# Substitutions in a nanobody against bacterial glutaredoxin

Target, a bacterial glutaredoxin: MAKVVIYTVDYCPYCNKAKKLLKEKCIEFEDHDITANETEGRKQLGEMLGIEGRVSVPQIIINGKHIGGYTDLKALDESGKLDELFNSPTN

Starting nanobody, numbered sequentially along its chain: EVQLVESGGGLVQTGDSLRLSCAASGSSSSTYLMAWFRQAPGKQRELVARVHLNGRIDYADFAKVRFTISRDTAKQTVYLQMSSLRPEDTAVYYCAVKELFTSYWGQGTQVTVSS

A model of the two together, with the target as the first chain:
């Protein structure tokens, strides 16, 4: 079963949409809420992910692979590839 | 919490190759930013190479040609292939994993390159 990690801030609508999508597909995930240290959290998240400039939320990682944000997760779901990852162990 | 175990160091001659390995383990271990650093006696610890979560790789200038970092996500392991080793590469090589607000370090593996 795929391991999902998501980085969020509590006021972010797309963060909530991402979590809703995962819950609807019965996918467990680890939520890292950075609201309390948002400025530094976004800076470190960008460095960790390899993103230059401003990093957006949510940021979604599945089996250690950076998927992107909500729109990327939704595209992955619409193509059927999210379901394929759910049925595959870690590469 | 992430635990890191480096291996593959040793004594080699100038021009030799070595491959370092670093295995990450722990209850919440997933592949994040993984890196190799090195520290020669009396010098500051310096980055050698790192692989970001999105697959982007950065090398220090001295490492760009001679060293290759790679990652096996299934084993949560990062490698450093070192070729054309020189005496100035002599150092303790450390594996590091960066999570948000936290960095984890291994104990290091000694690489000694004789002339």
């Amino acid at each position: 079963m795929a391991k999902v990690v998501i980085y969020t801030v509590d006021y972010c609508p797309y963060c909530n949409k991402a979590k809703k999508l995962l819950k609807e597909k019965c996918i467990e995930f680890e939520d890292h809420d950075i609201t309390a240290n948002e400025t530094e959290g976004r800076k470190q998240l960008g460095e960790m992910l390899g993103i230059e400039g401003r990093v957006s939320v949510p940021q979604i990682i599945i089996n250690g692979k950076h998927i992107g944000g909500y729109t990327d997760l939704k595209a992955l779901d619409e193509s059927g590839k999210l379901d394929e990852l759910f049925n595959s162990p870690t590469n | 919490e992430v635990q890191l175990v480096e291996s593959g160091g040793g004594l080699v001659q100038t021009g030799d190759s070595l491959r370092l390995s670093c295995a990450a383990s722990g209850s919440s271990s997933s592949t994040y930013l993984m890196a190799w650093f090195r520290q020669a006696p009396g010098k500051q610890r310096e980055l050698v190479a790192r692989v970001h979560l999105n697959g982007r790789i950065d090398y220090a200038d001295f490492a760009k040609v001679r060293f290759t970092i790679s990652r096996d996500t299934a084993k949560q392991t990062v490698y450093l292939q070192m070729s054309s080793l020189r005496p100035e590469d002599t150092a303790v090589y450390y594996c590091a994993v960066k999570e948000l607000f936290t960095s984890y370090w291994g104990q290091g593996t000694q690489v000694t390159v004789s002339s």

All structures and changes in binding described here are computed predictions, not measurements.

## Round 1: L33V and F101M

Together, L33V and F101M sharply decrease predicted affinity, so the starting design remains the incumbent. In that design, CDR1 Leu33 rests against target Glu47 and Met48. CDR3 Phe101 covers target Asn37, Glu40, Gly41 and Gln44, with a backbone hydrogen bond to Gln44. The replacements may cover this mostly helical surface less well, but the variant cannot be placed reliably and neither substitution can be blamed alone.

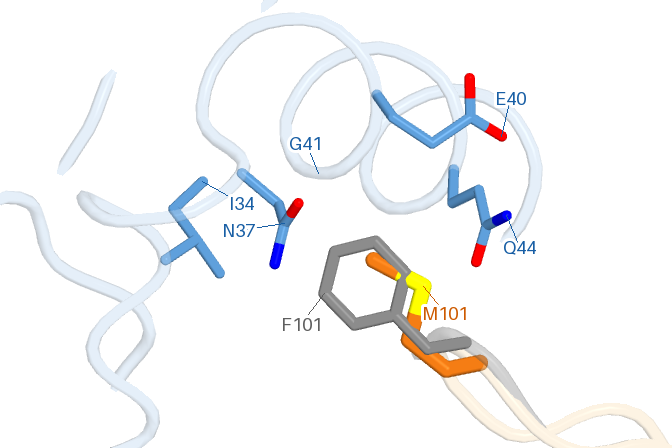
F101M near target Asn37, Glu40, Gly41 and Gln44, with the old side chain gray, the new one orange and target residues blue. Here and below, any dashes link polar atoms that lie close in one sampled model; the text goes by what most predictions agree on, which may be fewer bonds.

## Round 2: R56N and F101Q

The variant with R56N and F101Q ranks far lower than the incumbent. CDR2 Arg56 forms a salt bridge with target Glu52 and a hydrogen bond to the backbone of target Gly50. Asparagine lacks arginine's charge and reach, while glutamine replaces the Phe101 ring with a polar amide. Either loss could matter, though the new contacts are uncertain.

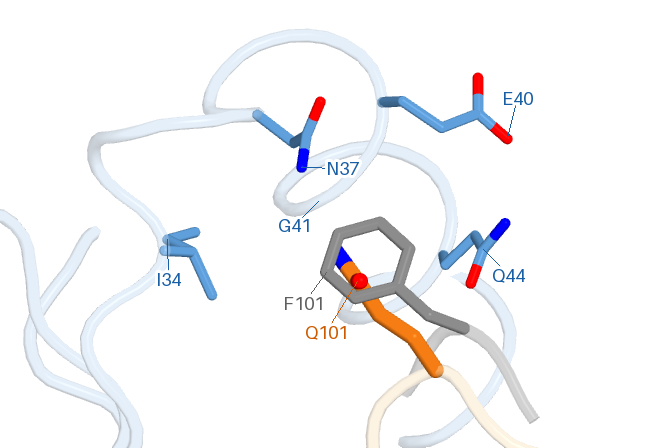
F101Q laid onto the earlier design's pose, beside target Asn37, Glu40, Gly41 and Gln44.

## Round 3: L100F

On its own, L100F is predicted to impair binding. CDR3 Leu100 sits between target strand residue Tyr7 and helix residues Gly41, Gln44 and Leu45. Phenylalanine is also hydrophobic, but larger and flatter. The variant has no dependable modelled position, so a poorer fit in shape is only an inference.

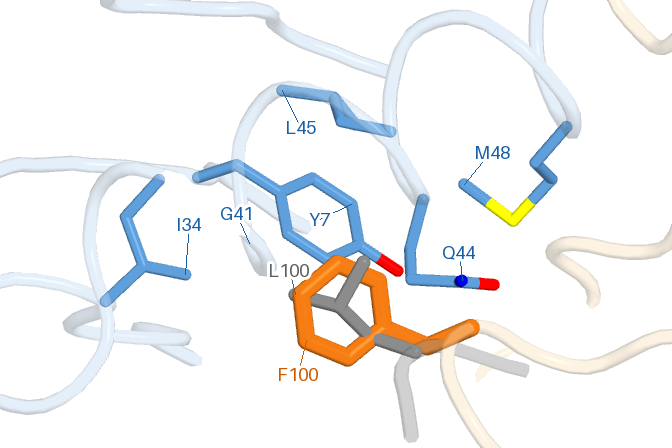
L100F among target Tyr7, Gly41, Gln44 and Leu45.

## Round 4: S29G and F101K

Pairing S29G with F101K underperforms in silico. CDR1 Ser29 only grazes target Lys3, whereas Phe101 lies along the target helix. Lysine might seem a good partner for target Glu40, but no net benefit appears, and the model cannot say where it goes. Losing the ring is a plausible cost, as is extra loop flexibility from glycine.

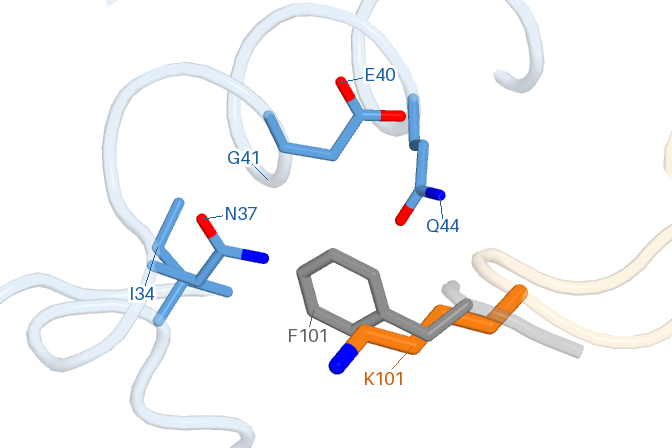
F101K beside target Asn37, Glu40, Gly41 and Gln44.

## Round 5: S30T and L53K

With S30T and L53K, predicted affinity decreases steeply. CDR1 Ser30 makes marginal contact with target Lys3 and Val5. CDR2 Leu53 nestles against target Leu49 and Ile61, and its backbone hydrogen-bonds to that of target Met48. A charge in such nonpolar surroundings is the likelier problem, although the substitutions are not separated and the variant's placement is unresolved.

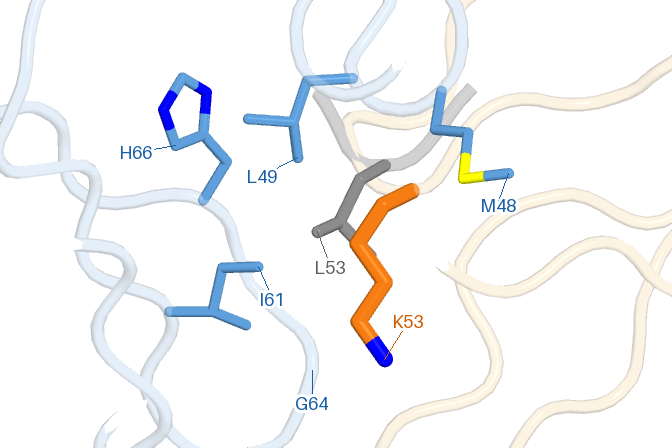
L53K near target Met48, Leu49 and Ile61.

## Round 6: L100E

L100E is predicted to impair binding severely. It puts a carboxylate where binder Leu100 meets target Tyr7 and Leu45. No trustworthy complex emerges, but burying a charge without a partner is generally costly. The penalty exceeds that of L100F, suggesting that this site tolerates a change of shape better than a negative charge.

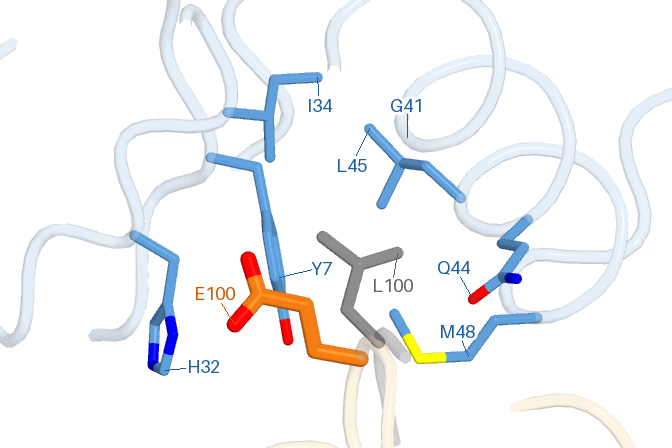
L100E laid onto the earlier design's pose, among target Tyr7, Gln44, Leu45 and Met48.

## Round 7: H52L and K98N

H52L with K98N ranks lower than the incumbent. Both original residues engage target Glu47: CDR2 His52 hydrogen-bonds to its backbone, and CDR3 Lys98 forms a salt bridge with its side chain. His52 also touches target Leu49 and Gly50. Leucine's side chain cannot hydrogen-bond and asparagine is uncharged, which may explain the result, but the new arrangement is too uncertain to tell.

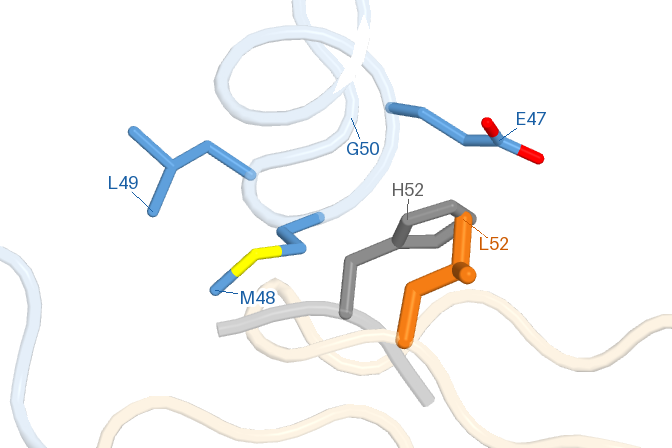
H52L beside target Glu47, Met48, Leu49 and Gly50.

## Round 8: F101V

Predicted affinity decreases with F101V alone. Although the variant is not placed with confidence, a short, branched valine probably cannot span the target surface from Asn37 to Gln44 as phenylalanine does. Target Gly41 has no side chain, leaving room for a flat ring against the helix. This round isolates a contribution from binder Phe101 that the earlier pairs could only suggest.

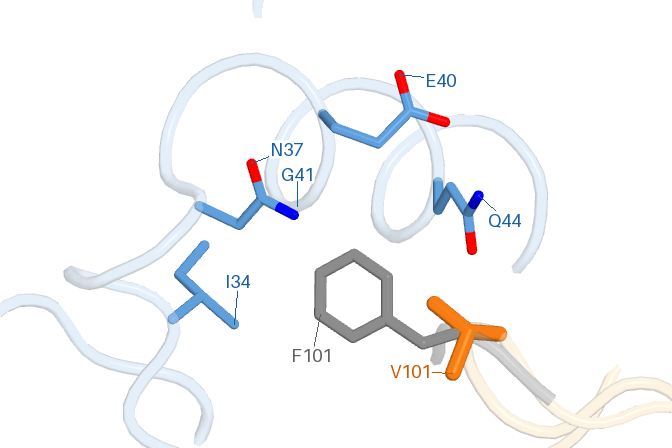
F101V facing target Asn37, Glu40, Gly41 and Gln44.

## Round 9: L33V and L53F

The combination of L33V and L53F underperforms in silico, leaving the starting design as the incumbent. Valine shortens the binder side chain that meets target Glu47 and Met48, and phenylalanine enlarges the one that meets target Leu49 and Ile61. Both remain nonpolar, so shape seems to matter, though there is no reliable structure to show which site suffers.

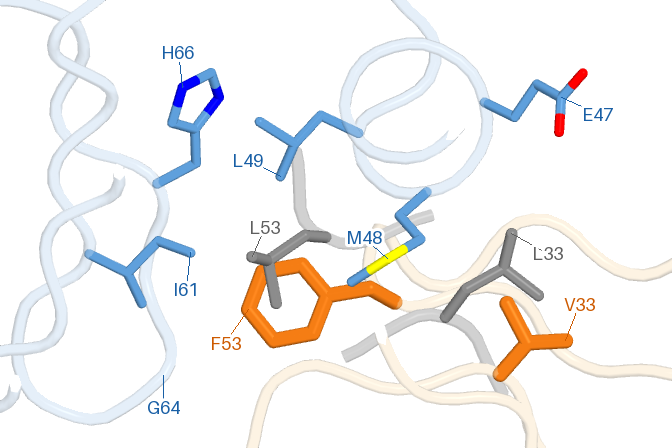
L53F and L33V near target Glu47, Met48, Leu49 and Ile61.

## Round 10: S30G and T31A

S30G and T31A greatly increase predicted affinity, and both pass into the new incumbent. In CDR1, Thr31 has no consistent target contact, whereas Ala31 settles against target Ile61. Binder position 30 trades faint contact with target Lys3 and Val5 for faint contact with Gly64. Elsewhere, binder Leu53 gains packing against target Met48, while Arg56 loses its hydrogen bond to target Gly50.

Smaller side chains may let CDR1 lie closer to the target, although this pair alone cannot divide the credit.

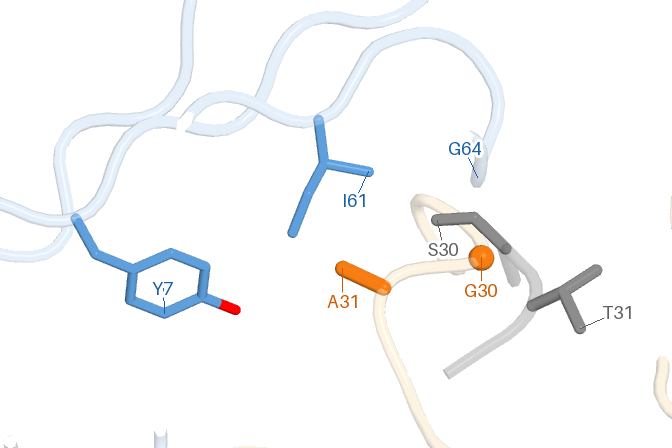
T31A and S30G near target Tyr7, Ile61 and Gly64, with the old binder laid onto the new pose.

## Round 11: G30Y

G30Y leaves predicted affinity essentially unchanged and is not kept. Binder Gly30 skims target Gly64, while tyrosine leans on target Asn63. An added contact evidently need not bring a predicted gain. In this background, position 30 seems exposed enough to accommodate a large ring.

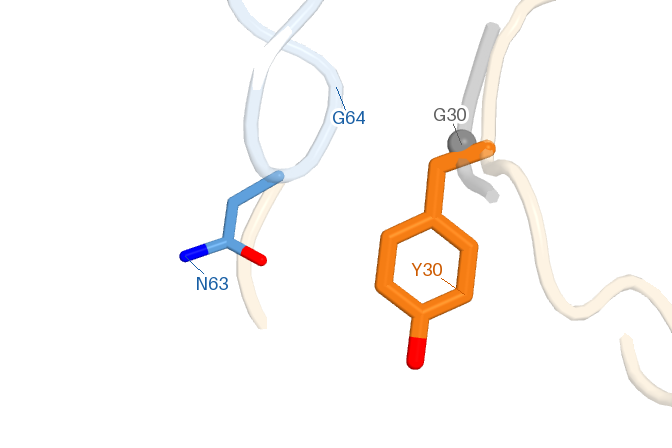
G30Y beside target Asn63 and Gly64.

## Round 12: Y32N and E99Q

The variant carrying Y32N and E99Q outperforms the incumbent in silico and replaces it. Before and after, binder position 32 only brushes target Met48, and position 99 lightly meets target Gln44 and Met48.

The contacts change elsewhere. Binder Ala31 leaves target Ile61 to lie against Tyr7 and Met48, gaining a backbone hydrogen bond to Tyr7. Binder His52 and Leu53 lose packing against target Leu49 and Met48, respectively. The benefit may come from reseating CDR1, or from removing a negative charge near a target helix bearing Glu40 and Glu47.

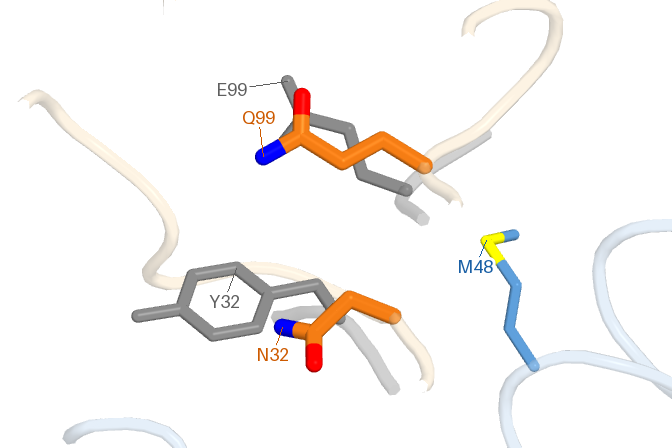
E99Q and Y32N near target Met48.

## Round 13: A31T

Restoring threonine with A31T sharply decreases predicted affinity. Binder Ala31 fits against target Tyr7, Met48 and Leu49. Threonine gives up those contacts and the backbone hydrogen bond to Tyr7, touching target Ile61 instead. Binder Leu100 gains contact with target Gln44 and Leu45, but that does not compensate.

The space appears too tight for a branched side chain. This single substitution also supports alanine as an important part of the gain in round 10.

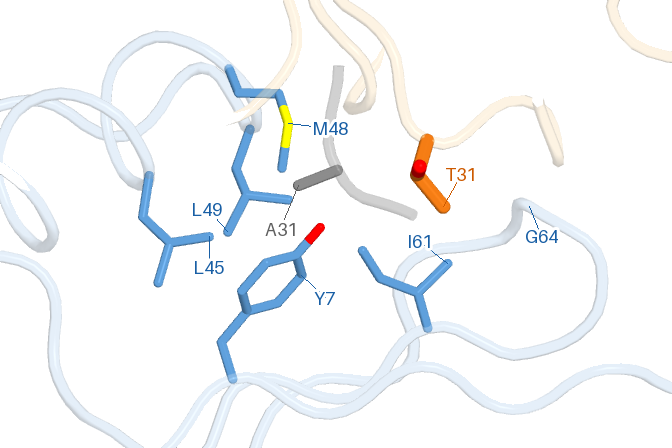
A31T among target Tyr7, Met48, Leu49 and Ile61.

## Round 14: G30M and K98H

G30M plus K98H ranks far lower than the incumbent. Binder Gly30 lightly meets target Val5, Tyr7 and Ile61, while methionine reaches target His32. Binder Lys98 lies along target Gln44 and Glu47, but histidine only grazes Met48. The salt bridge from binder Arg50 to target Glu47 also disappears, as does the contact of Ala31 with target Leu49. Both a looser hold on the helix and a disturbed CDR1 could contribute.

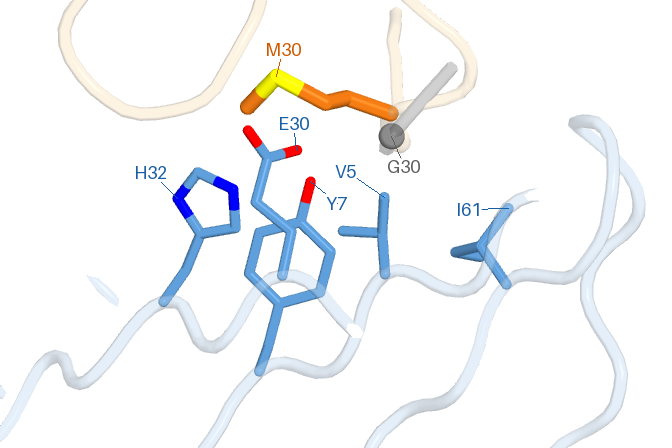
G30M near target Val5, Tyr7, His32 and Ile61.

## Round 15: S29K and F101Y

S29K and F101Y are predicted to impair binding greatly. Binder Tyr101 keeps phenylalanine's contacts and adds a hydrogen bond to the backbone of target Asn37. In CDR1, Ser29 rests against target Lys3, whereas Lys29 merely skims target Val5 and Glu30. Binder Ala31 loses its hydrogen bond to target Tyr7 and its contacts with Met48 and Leu49. Repulsion between the lysines may displace CDR1, though a cost from tyrosine cannot be excluded.

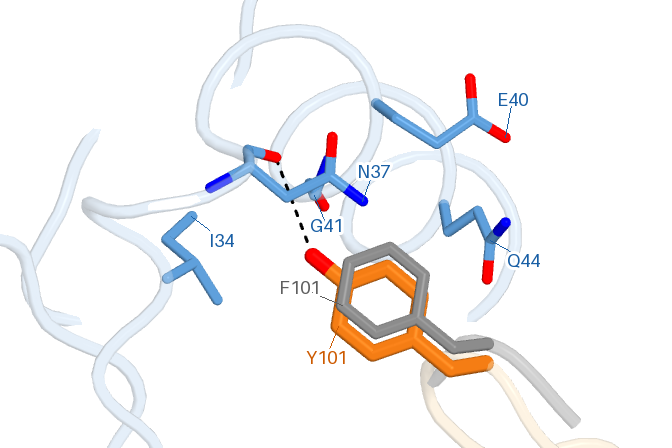
F101Y beside target Asn37, Glu40, Gly41 and Gln44.

## Round 16: H52S

H52S is predicted to improve binding and is carried forward. Binder His52 hydrogen-bonds to the backbone of target Glu47 and touches Gly50, while serine sits against target Leu49. Also lost are the salt bridge of binder Arg50 and the packing of Lys98 with target Glu47, along with the main-chain hydrogen bond between binder Asn54 and target Leu49. These contacts, mostly losses, do not explain the gain. Serine may simply relieve crowding.

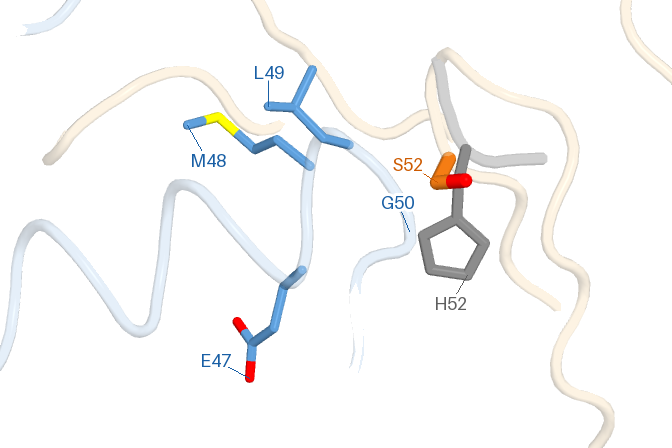
H52S beside target Glu47, Met48, Leu49 and Gly50.

## Round 17: N54H and Q99I

Against the new incumbent, N54H with Q99I underperforms heavily in silico. CDR2 Asn54 hydrogen-bonds to the backbone of target Leu49 and contacts Leu49 and Gly50. Histidine still touches Leu49 but bonds to target His66 instead. At binder position 99, isoleucine keeps only a glancing contact with target Met48. Asparagine's bond to the backbone may be worth more than its replacement, but Q99I could share the blame.

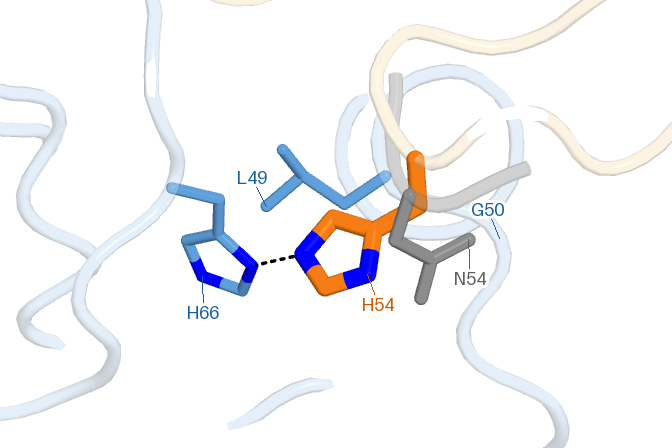
N54H near target Leu49, Gly50 and His66.

## Round 18: G30Y and A31F

Predicted affinity decreases steeply with G30Y and A31F. Binder Tyr30 finds target Val5 and Gly64, but Phe31 holds no stable contact, forfeiting alanine's interactions with target Tyr7, Met48 and Leu49. Binder Leu33 and Ser52 also lose contact with target Glu47 and Leu49, respectively. Since G30Y is neutral in an earlier background and A31T alone is costly, excess bulk at position 31 is the likely cause.

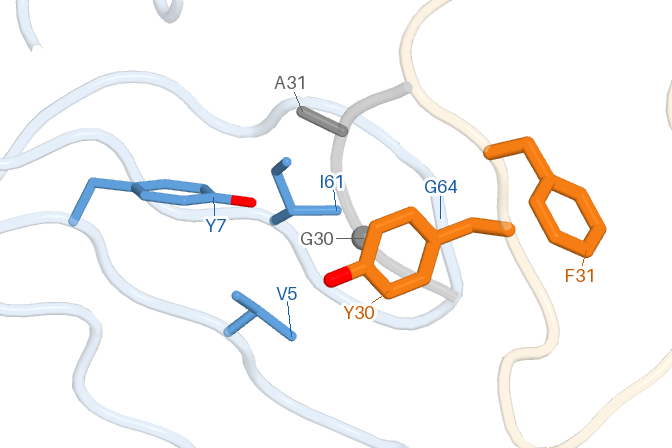
A31F and G30Y near target Val5, Tyr7, Ile61 and Gly64, with the old binder laid onto the new pose.

## Round 19: L100Y and F101L

The variant with L100Y and F101L ranks far lower and is dropped. In the incumbent, Leu100 contacts target Tyr7, His32, Ile34 and Met48. Tyrosine keeps Ile34 and Met48 and adds Gly41, but loses Tyr7 and His32. Binder Leu101 touches only target Gln44, without phenylalanine's backbone hydrogen bond. New hydrogen bonds from binder Asn54 and Lys98 do not make up the difference. As rounds 3 and 8 suggest, the aliphatic and aromatic residues seem unable to trade places.

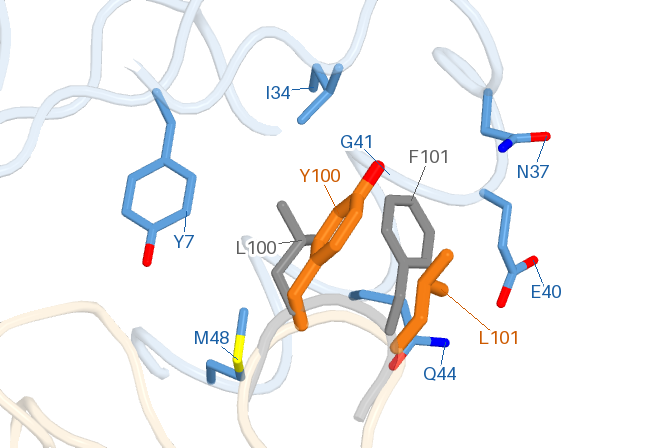
L100Y and F101L among target Tyr7, Ile34, Gly41, Gln44 and Met48.

## The final design

The best design is the incumbent from round 16, carrying S30G, T31A, Y32N, H52S and E99Q. It ranks far higher than the start, and its interface is predicted with confidence.

Final sequence: EVQLVESGGGLVQTGDSLRLSCAASGSSSGANLMAWFRQAPGKQRELVARVSLNGRIDYADFAKVRFTISRDTAKQTVYLQMSSLRPEDTAVYYCAVKQLFTSYWGQGTQVTVSS

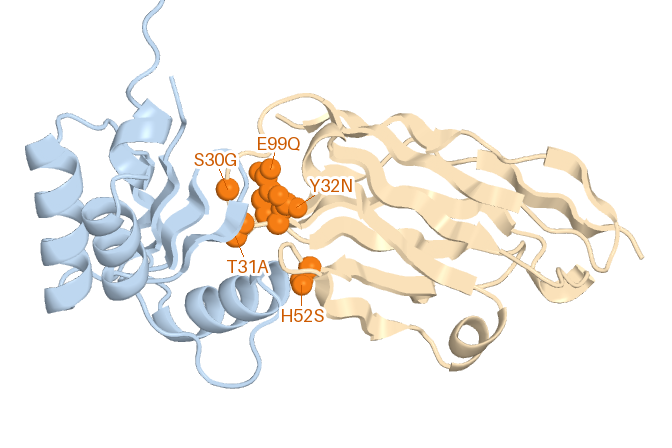
The whole final complex, with the target pale blue, the binder pale orange and side chains that differ from the start as orange spheres.

## What this target wants from a binder

In CDR1, the predictions favor a small residue at position 31, where alanine fits against target Tyr7, Met48 and Leu49. Ser29 meets target Lys3, and Leu33 covers target Glu47 and Met48. Binder position 30 appears more permissive.

In CDR2, they favor serine over histidine at 52 and a leucine at 53 against target Leu49 and Ile61. Asn54 bonds to the backbone of target Leu49, and Arg56 supplies a positive charge for target Glu52.

In CDR3, they favor Lys98 opposite target Glu47, an aliphatic Leu100 beside target Tyr7 and Met48, and an aromatic Phe101 over target Gly41. Neutral amides at binder positions 32 and 99 are favored as a pair.

Single substitutions support the preferences at binder positions 31, 52, 100 and 101, while the other preferences rest on paired changes and modelled contacts. The predictions argue against bulk at 31, a negative charge or a ring at 100, and losing the ring at 101. More tentatively, they disfavor lysine at 29 or 53 and removing the positive charge at 56 or 98.